# Designing a minibinder against a SPOR domain-containing protein

Target sequence: MMVAVLMLAGCGAGEPDKPAKVQAPAVAQVAVPQWDVLVAEPKAVSDLTDRLIEHGFPSFVAVRDGKERVLLGPFNSRAEAEEKRAQLAMKMSYAASVVDHPQ

Starting binder: SRRRELYRTFRLRNGILEIEYYIDERTGRVYIDFTIYKPDGSSERYRLVGTRSDAREAFRNFFRWFLQNYGEEIEDLEAFEEFFREIERELQ

Predicted structure:
């Protein structure tokens, strides 16, 4: 499981077949897709992250080009990200959307 | 309360990865910063925020992402994976 770690990205499946290696560890480096929940609340970043922690939602702040975004994730399936988006809406009434990671 | 900090940089083929972990023991809040400095002068920064009990899975998924996207660029992958395990132990 070294550099060419075949991530057990078996989202859900676990991993059926793979250590199929056979010849090509580089082939086994298929990137595993991930998803985030982008929080769309008009609050300061520190307020968002504090409130998210209080309700059991770890989060991350991504900064690119000077812009900060608050997200939940990354998640290894879209279904898991959608479930977390729904939980966020239900528990906190926060608006959010599922997006591809990285954002 | 006391904060425990871990900090390390890793050379990439095309940049530098900087990782800082700290925990505020008074509140139990964990912060893990990943910064990628690129040759063109730009950077990307990610700050994971959570509690020790909540952050472990997100941290693992975030590190998996870094390995998938930067693993072949990291000069000393063994050291990177060892540092990941060191942080994971702090989240126990």
């Amino acid at each position: 499981m070294m550099v060419a770690v075949l991530m057990l990205a078996g989202c859900g499946a676990g991993e059926p077949d793979k250590p199929a290696k056979v010849q090509a560890p580089a082939v086994a480096q298929v990137a595993v897709p991930q998803w985030d929940v982008l929080v769309a609340e008009p609050k300061a970043v520190s307020d968002l992250t504090d409130r998210l922690i209080e309700h059991g939602f770890p989060s991350f702040v991504a900064v690119r080009d000077g812009k900060e975004r608050v997200l939940l994730g990354p998640f290894n399936s879209r279904a898991e990200a959608e479930e977390k988006r729904a939980q966020l809406a239900m528990k906190m009434s926060y608006a959010a959307s599922v997006v591809d990671h990285p954002q | 309360s006391r904060r425990r900090e871990l900090y390390r940089t890793f050379r990439l083929r095309n940049g530098i990865l900087e990782i800082e972990y700290y925990i505020d023991e008074r509140t139990g809040r964990v912060y893990i910063d990943f910064t990628i400095y690129k040759p063109d002068g730009s950077s990307e920064r990610y700050r994971l925020v959570g509690t020790r009990s909540d952050a472990r899975e997100a941290f693992r998924n975030f590190f998996r992402w870094f390995l998938q996207n930067y693993g072949e660029e990291i000069e000393d992958l063994e050291a990177f994976e060892e540092f990941f395990r060191e942080i994971e132990r702090e989240l126990q």

All structures and binding outcomes here are computed predictions, not measurements.

## The binder's fourth strand and its neighbors

Binder L48 rests against target F60. What does L48Y do in the first trial?

Prediction: The mutation is deleterious relative to the starting design, which remains the incumbent, or best design so far. Tyrosine contacts target P58 instead, and binder V49 loses target I53. The larger ring probably fits poorly beside the target's F60.

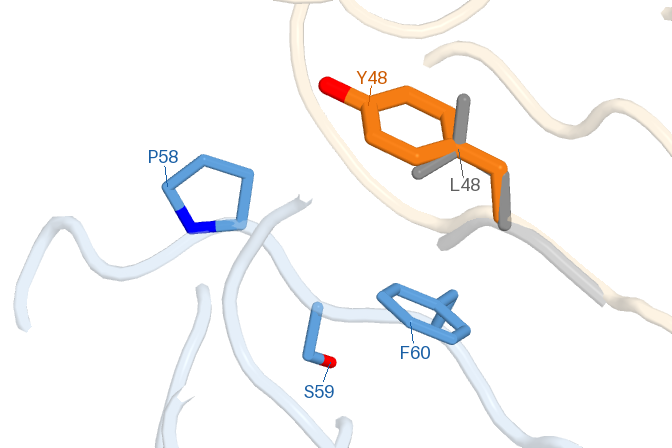
L48Y beside target P58, S59 and F60, with the old side chain gray, the new one orange and target residues blue. These views use one predicted model apiece and draw its polar contacts as dashes; a bond that most other predictions lack is treated as absent in the text.

Binder R29 lies against target I53 and forms a salt bridge with D50, while binder S43 grazes target V63. How does R29M+S43R+L48V fare?

Prediction: The set is strongly deleterious and is dropped. No reliable binding arrangement emerges, so contacts cannot identify the responsible mutation.

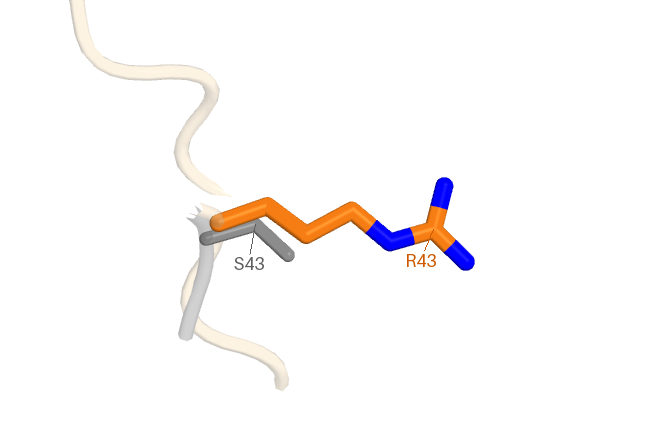
S43R overlaid on the incumbent's pose, with no target residue near enough to draw.

Binder R45 and R47 pair through their backbones with target V63 and V61, and binder E72 hydrogen-bonds to target Q29. What about R45M+R47Y+E72S?

Prediction: Together they are deleterious, and the incumbent stays. The backbone pairing survives and Y47 leans on target V61, but the Q29 bond disappears and binder Y46 leaves target F60. Either loss may contribute.

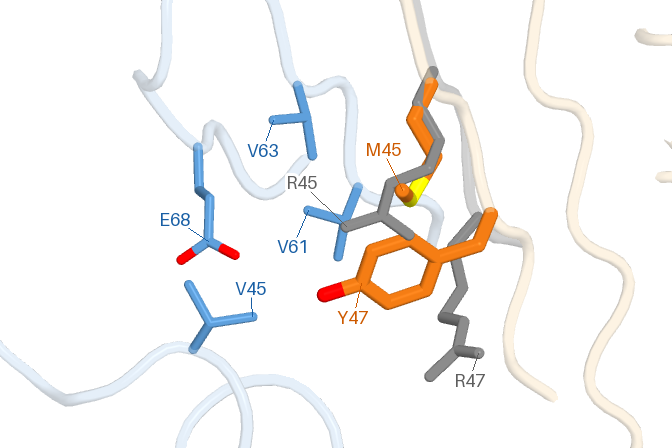
R47Y and R45M with target V45, V61, V63 and E68.

Binder G50 just brushes target I53 and P58. What happens with G50W?

Prediction: This single mutation is strongly deleterious, leaving no dependable pose, and is discarded. Glycine probably lets the strand approach more closely than a bulky side chain permits.

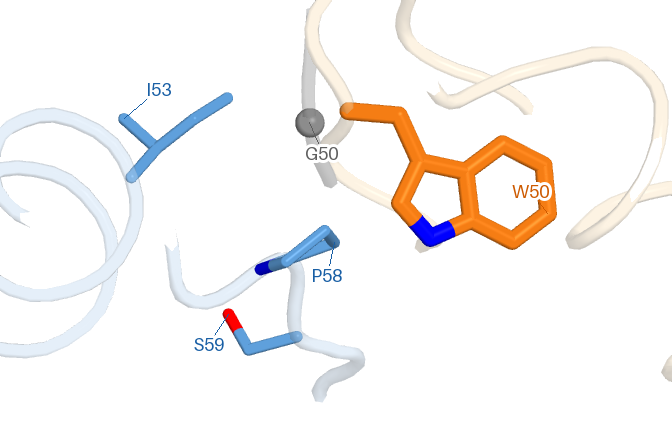
G50W with target I53, P58 and S59.

## Across the strand and helix

Binder R29 touches target D50 and I53, binder V49 touches I53 and pairs with the S59 backbone, and binder W65 covers target H101 and P102. Where does R29H+V49I+W65G lead?

Prediction: The combination is strongly beneficial and becomes the incumbent. H29 keeps target I53 without the salt bridge, and I49 contacts target T49 while retaining its backbone bond. G65 only skims target Q34, but binder N69 now bonds to the target's P102 backbone and meets Q103. Removing tryptophan may let the helix settle, though the three effects cannot be separated.

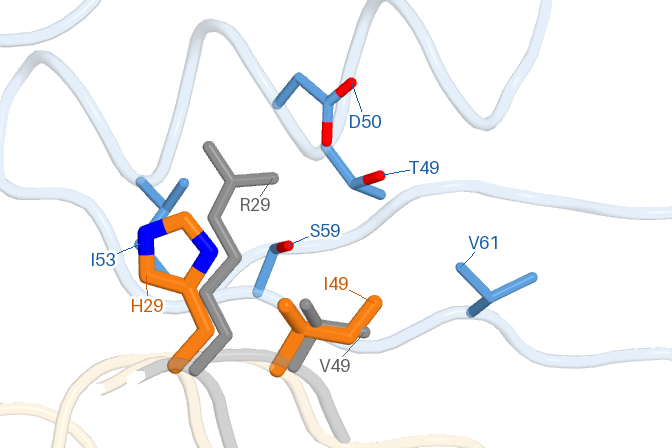
V49I and R29H with target T49, D50, I53, S59 and V61.

Binder H29 sits on target I53, binder R47 pairs with V61, and binder G50 is near I53 and P58. How does H29R+R47E+G50P compare?

Prediction: A strongly deleterious result, with no trustworthy pose, leaves the incumbent in place. Proline is a plausible cause, since it constrains the backbone and lacks an amide hydrogen, but it is not tested alone.

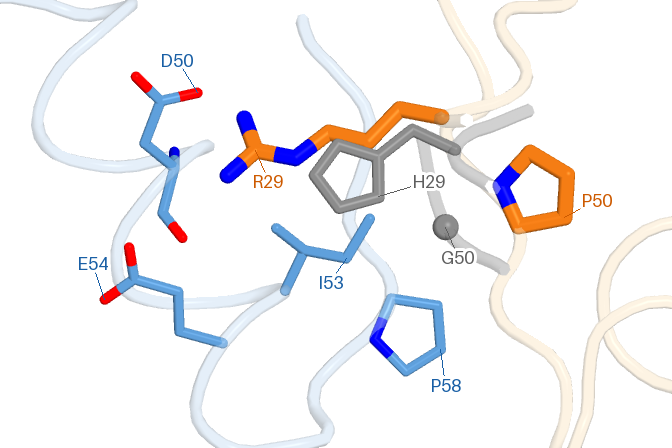
H29R and G50P overlaid on the incumbent's pose, with target D50, I53, E54 and P58.

Besides R47's backbone bond, binder F62 contacts target F60, P74 and H101, and binder N69 holds target P102 and Q103. What follows from R47V+F62I+N69S?

Prediction: The net effect is neutral, so the incumbent stands. V47 preserves the bond to target V61, which needs no particular side chain. I62 retains only target P74 and S69 hardly reaches Q103, so the lost contacts may be dispensable or offset.

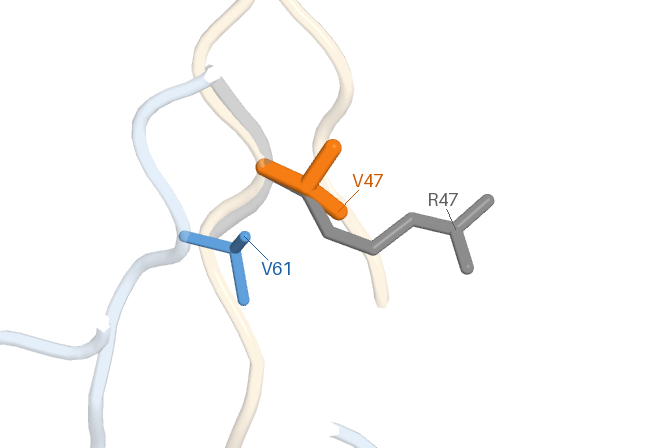
R47V with target V61.

Binder N61 hydrogen-bonds with target Q34, P74 and N76, binder R45 lies along V63, and binder G50 skims I53 and P58. What does R45Y+G50R+N61A bring?

Prediction: The trio is strongly deleterious and is set aside. Y45 keeps target V63, and R50 touches P58 and bonds to the S59 and G73 backbones. However, A61 loses asparagine's bonds, while binder L48 and N61's earlier neighbor in the chain, D54, leave target F60 and P58 respectively. Both the missing polar network and crowding at position 50 may matter.

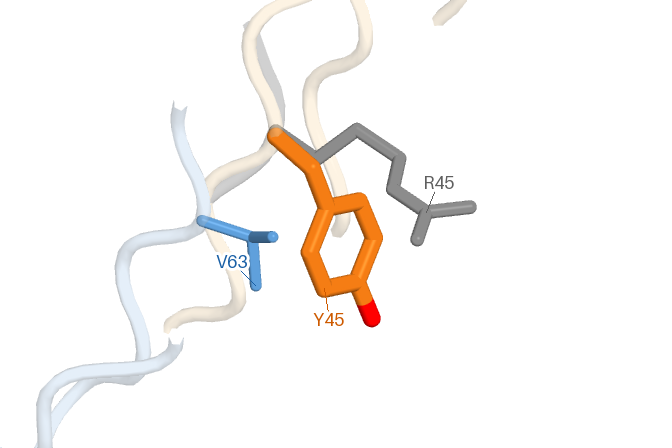
R45Y with target V63.

Binder Y46 contacts target F60 and A62, binder L48 shares F60, and binder G65 skims Q34. How does the trial of Y46V+L48V+G65A go?

Prediction: These mutations are jointly deleterious and are not kept. Both valines reach target F60, and A65 lightly touches Q34 and H101. The A62 contact vanishes, however, and binder R45 releases target V63, suggesting that the end of the paired strand loosens.

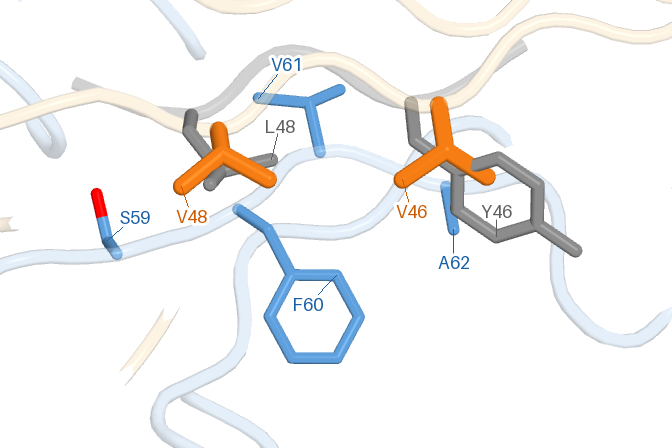
Y46V and L48V with target S59, F60, V61 and A62.

## The helix beside target G73 and P74

Binder A58 makes slight contact with target G73 and P74. What is the effect of A58K?

Prediction: Lysine is strongly deleterious, yields no convincing pose and is dropped. Its long, charged side chain probably cannot fit where the helix approaches the target backbone.

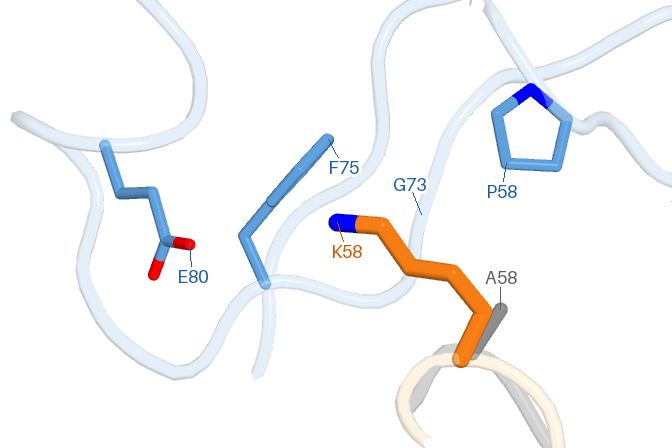
A58K with target P58, G73, F75 and E80.

At the same alanine, near target G73 and P74, what does A58S do?

Prediction: Serine is beneficial, and this design becomes the incumbent. It lightly touches target P58 as well as G73 and P74. A small polar group may suit this tight space, although such faint contacts do not establish why.

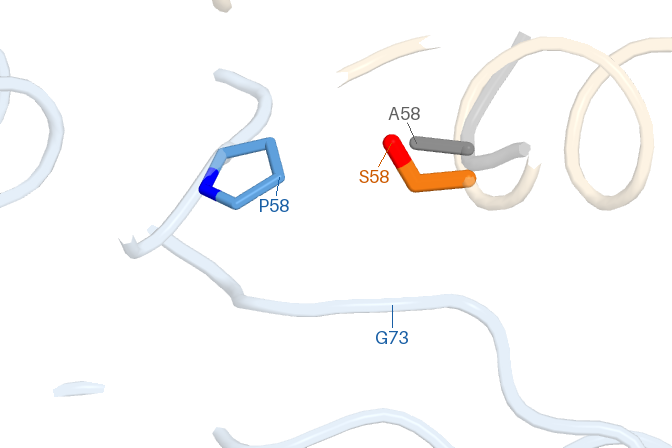
A58S with target P58 and G73.

## Around target P58, V63 and R64

Binder R45 pairs with target V63, binder D54 rests on P58, and binder F62 meets F60, P74 and H101. What comes of R45Y+D54V+F62Y?

Prediction: The result is deleterious, and the incumbent is retained. The binder shifts, with Y45 trading its backbone bond for contacts with target V61, V63 and E68. V54 keeps target P58, and binder Y46 moves from A62 to G73 and P74. Binder Y62 and L48 both lose target F60, and binder N69 loses its P102 bond. The new contacts apparently fail to compensate.

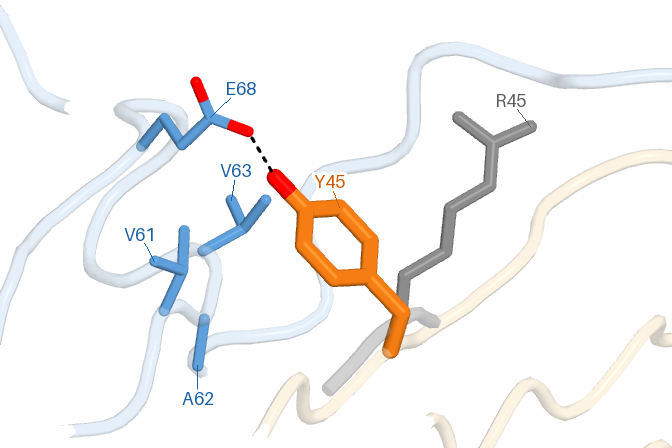
R45Y with target V61, A62, V63 and E68, the old binder overlaid on the new pose.

Binder S43 has no persistent partner, binder D54 touches target P58, and binder N69 engages P102 and Q103. What about S43T+D54N+N69E?

Prediction: This set is beneficial and gives a new incumbent. T43 grazes target V63, while N54 keeps P58, now joined there by binder S58. E69 retains target Q103 and forms a salt bridge with target R64. That charge pairing may help, but no variant isolates it.

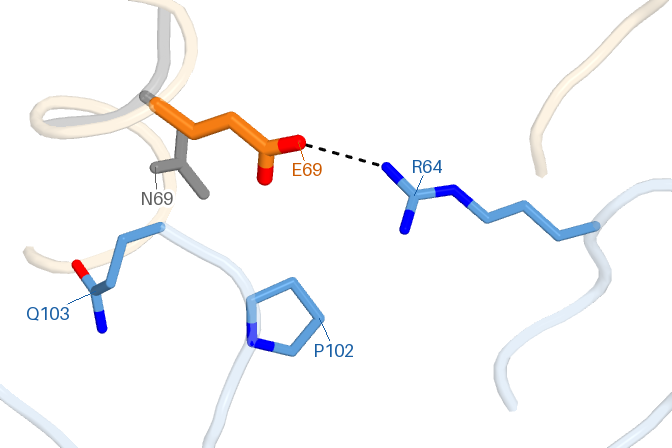
N69E with target R64, P102 and Q103.

Binder E44 also forms a salt bridge with target R64, while binder R45 holds V63 and binder L48 holds F60. How does E44A+R45I+L48E fare?

Prediction: The change is strongly deleterious and is abandoned, with no credible pose. Removing a charge partner and placing a carboxylate against an aromatic surface could both be costly.

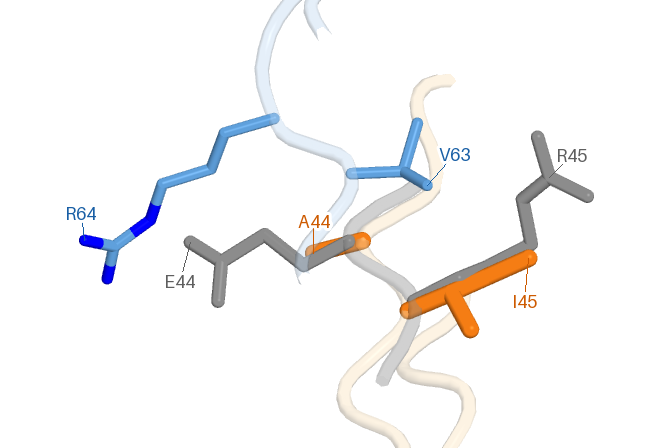
R45I and E44A overlaid on the incumbent's pose, with target V63 and R64.

## Around target F60 and the chain ends

Binder R47 pairs with target V61, binder F62 touches F60, P74 and H101, and the binder's own R64 has no lasting contact. What does R47L+F62M+R64T do?

Prediction: The trial comes out neutral, leaving the incumbent unchanged. L47 keeps the pairing, M62 keeps target F60 and P74, and T64 brushes Q34. Binder Y46 gains target F60, binder S58 trades P58 for a bond to the G73 backbone, and binder E69 loses its salt bridge. Methionine seems an adequate hydrophobic substitute here.

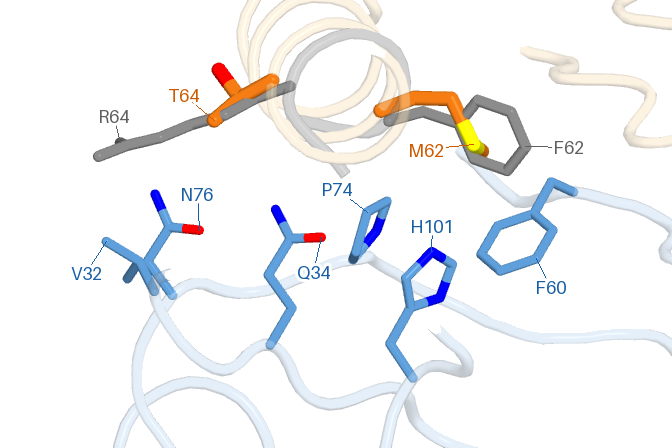
F62M and R64T with target V32, Q34, F60, P74, N76 and H101.

Binder E44 and E69 both pair with target R64, E69 also touches Q103, and binder Y46 rests on target A62. What happens with E44A+Y46R+E69D?

Prediction: The combination is deleterious and is not adopted. Both salt bridges disappear, D69 keeps only target Q103, and R46 makes glancing contacts. Binder R45 and L48 also release target V63 and F60. As in the earlier trial replacing Y46, the strand end appears to loosen.

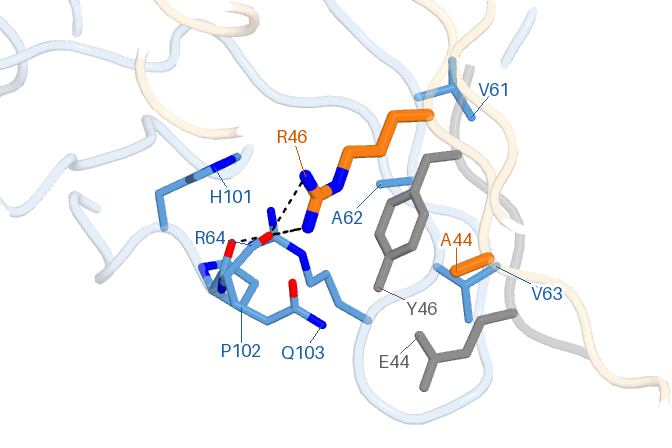
Y46R and E44A with target V61, A62, V63, R64, H101, P102 and Q103.

Binder F62 lies against target F60, P74 and H101. What does F62Y do alone?

Prediction: The added hydroxyl is deleterious, so phenylalanine stays. Y62 keeps target P74 and H101, but it and binder L48 lose F60. Binder Y46 gains F60, binder S58 swaps target P58 for G73, and binder E69's salt bridge breaks. Since isoleucine and methionine appear in neutral sets, the likely problem is a polar tip disturbing hydrophobic packing.

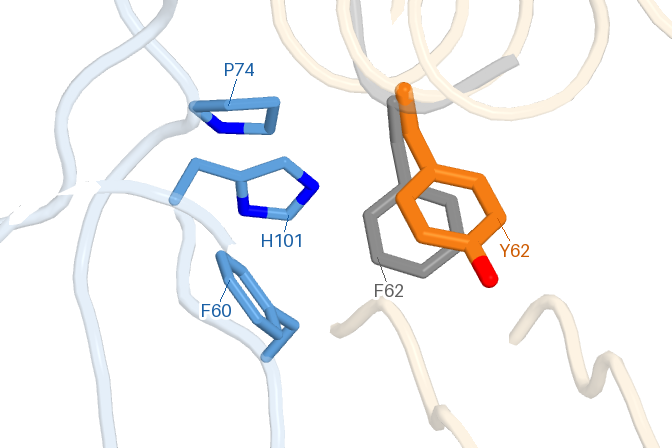
F62Y with target F60, P74 and H101.

Binder Q68 touches target A31 and hydrogen-bonds to V32 and Q103. Binder R47 pairs with target V61, and binder R64 has no regular partner. Where does R47I+R64N+Q68R lead?

Prediction: The outcome is neutral, and the incumbent holds. I47 maintains the pairing, N64 stays unengaged, and R68 merely rests on target V32. Binder E69 again loses its salt bridge, suggesting that neither this nor glutamine's bonds are essential.

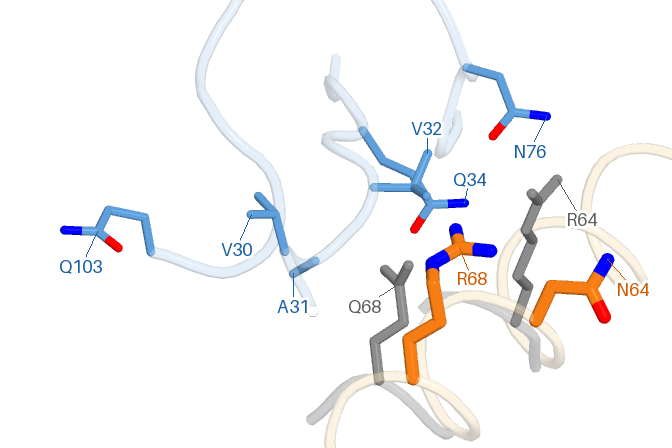
Q68R and R64N with target V30, A31, V32, Q34, N76 and Q103.

## The interface as a whole

The best design carries R29H+S43T+V49I+D54N+A58S+W65G+N69E. Together these are predicted to be strongly beneficial relative to the start, with a confidently modelled interface.

Final binder: SRRRELYRTFRLRNGILEIEYYIDERTGHVYIDFTIYKPDGSTERYRLIGTRSNARESFRNFFRGFLQEYGEEIEDLEAFEEFFREIERELQ

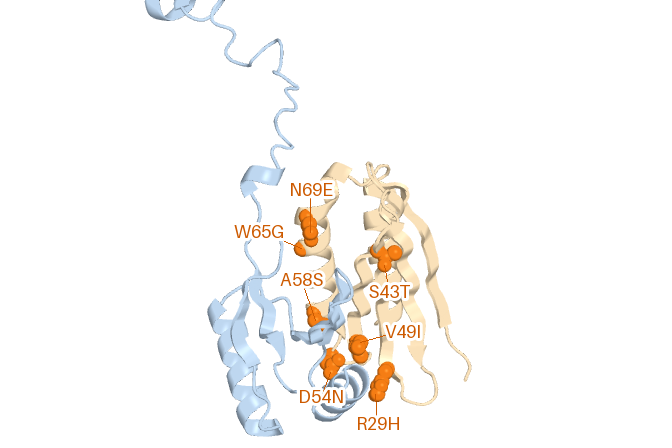
The final complex, with the target pale blue, the binder pale orange and side chains that differ from the start as orange spheres.

The predictions favor a binder strand that pairs through positions 45, 47 and 49 with target V63, V61 and S59. Position 47 accepts arginine or aliphatic side chains, while Y46 seems to support the strand end. Target F60 wants hydrophobic partners, notably binder L48 and F62, and every modelled loss of the L48 contact accompanies a deleterious outcome.

Close approaches favor small residues, namely glycine at binder position 50 and serine at 58. Glycine at 65 belongs to the most beneficial set, alongside H29 and I49 against target I53 and T49. Binder N61 supplies hydrogen bonds near target P74, and glutamates at 44 and 69 complement target R64, although the latter bridge appears expendable.

The clearest things to avoid are bulk at binder positions 50 and 58 and tyrosine at 48 or 62.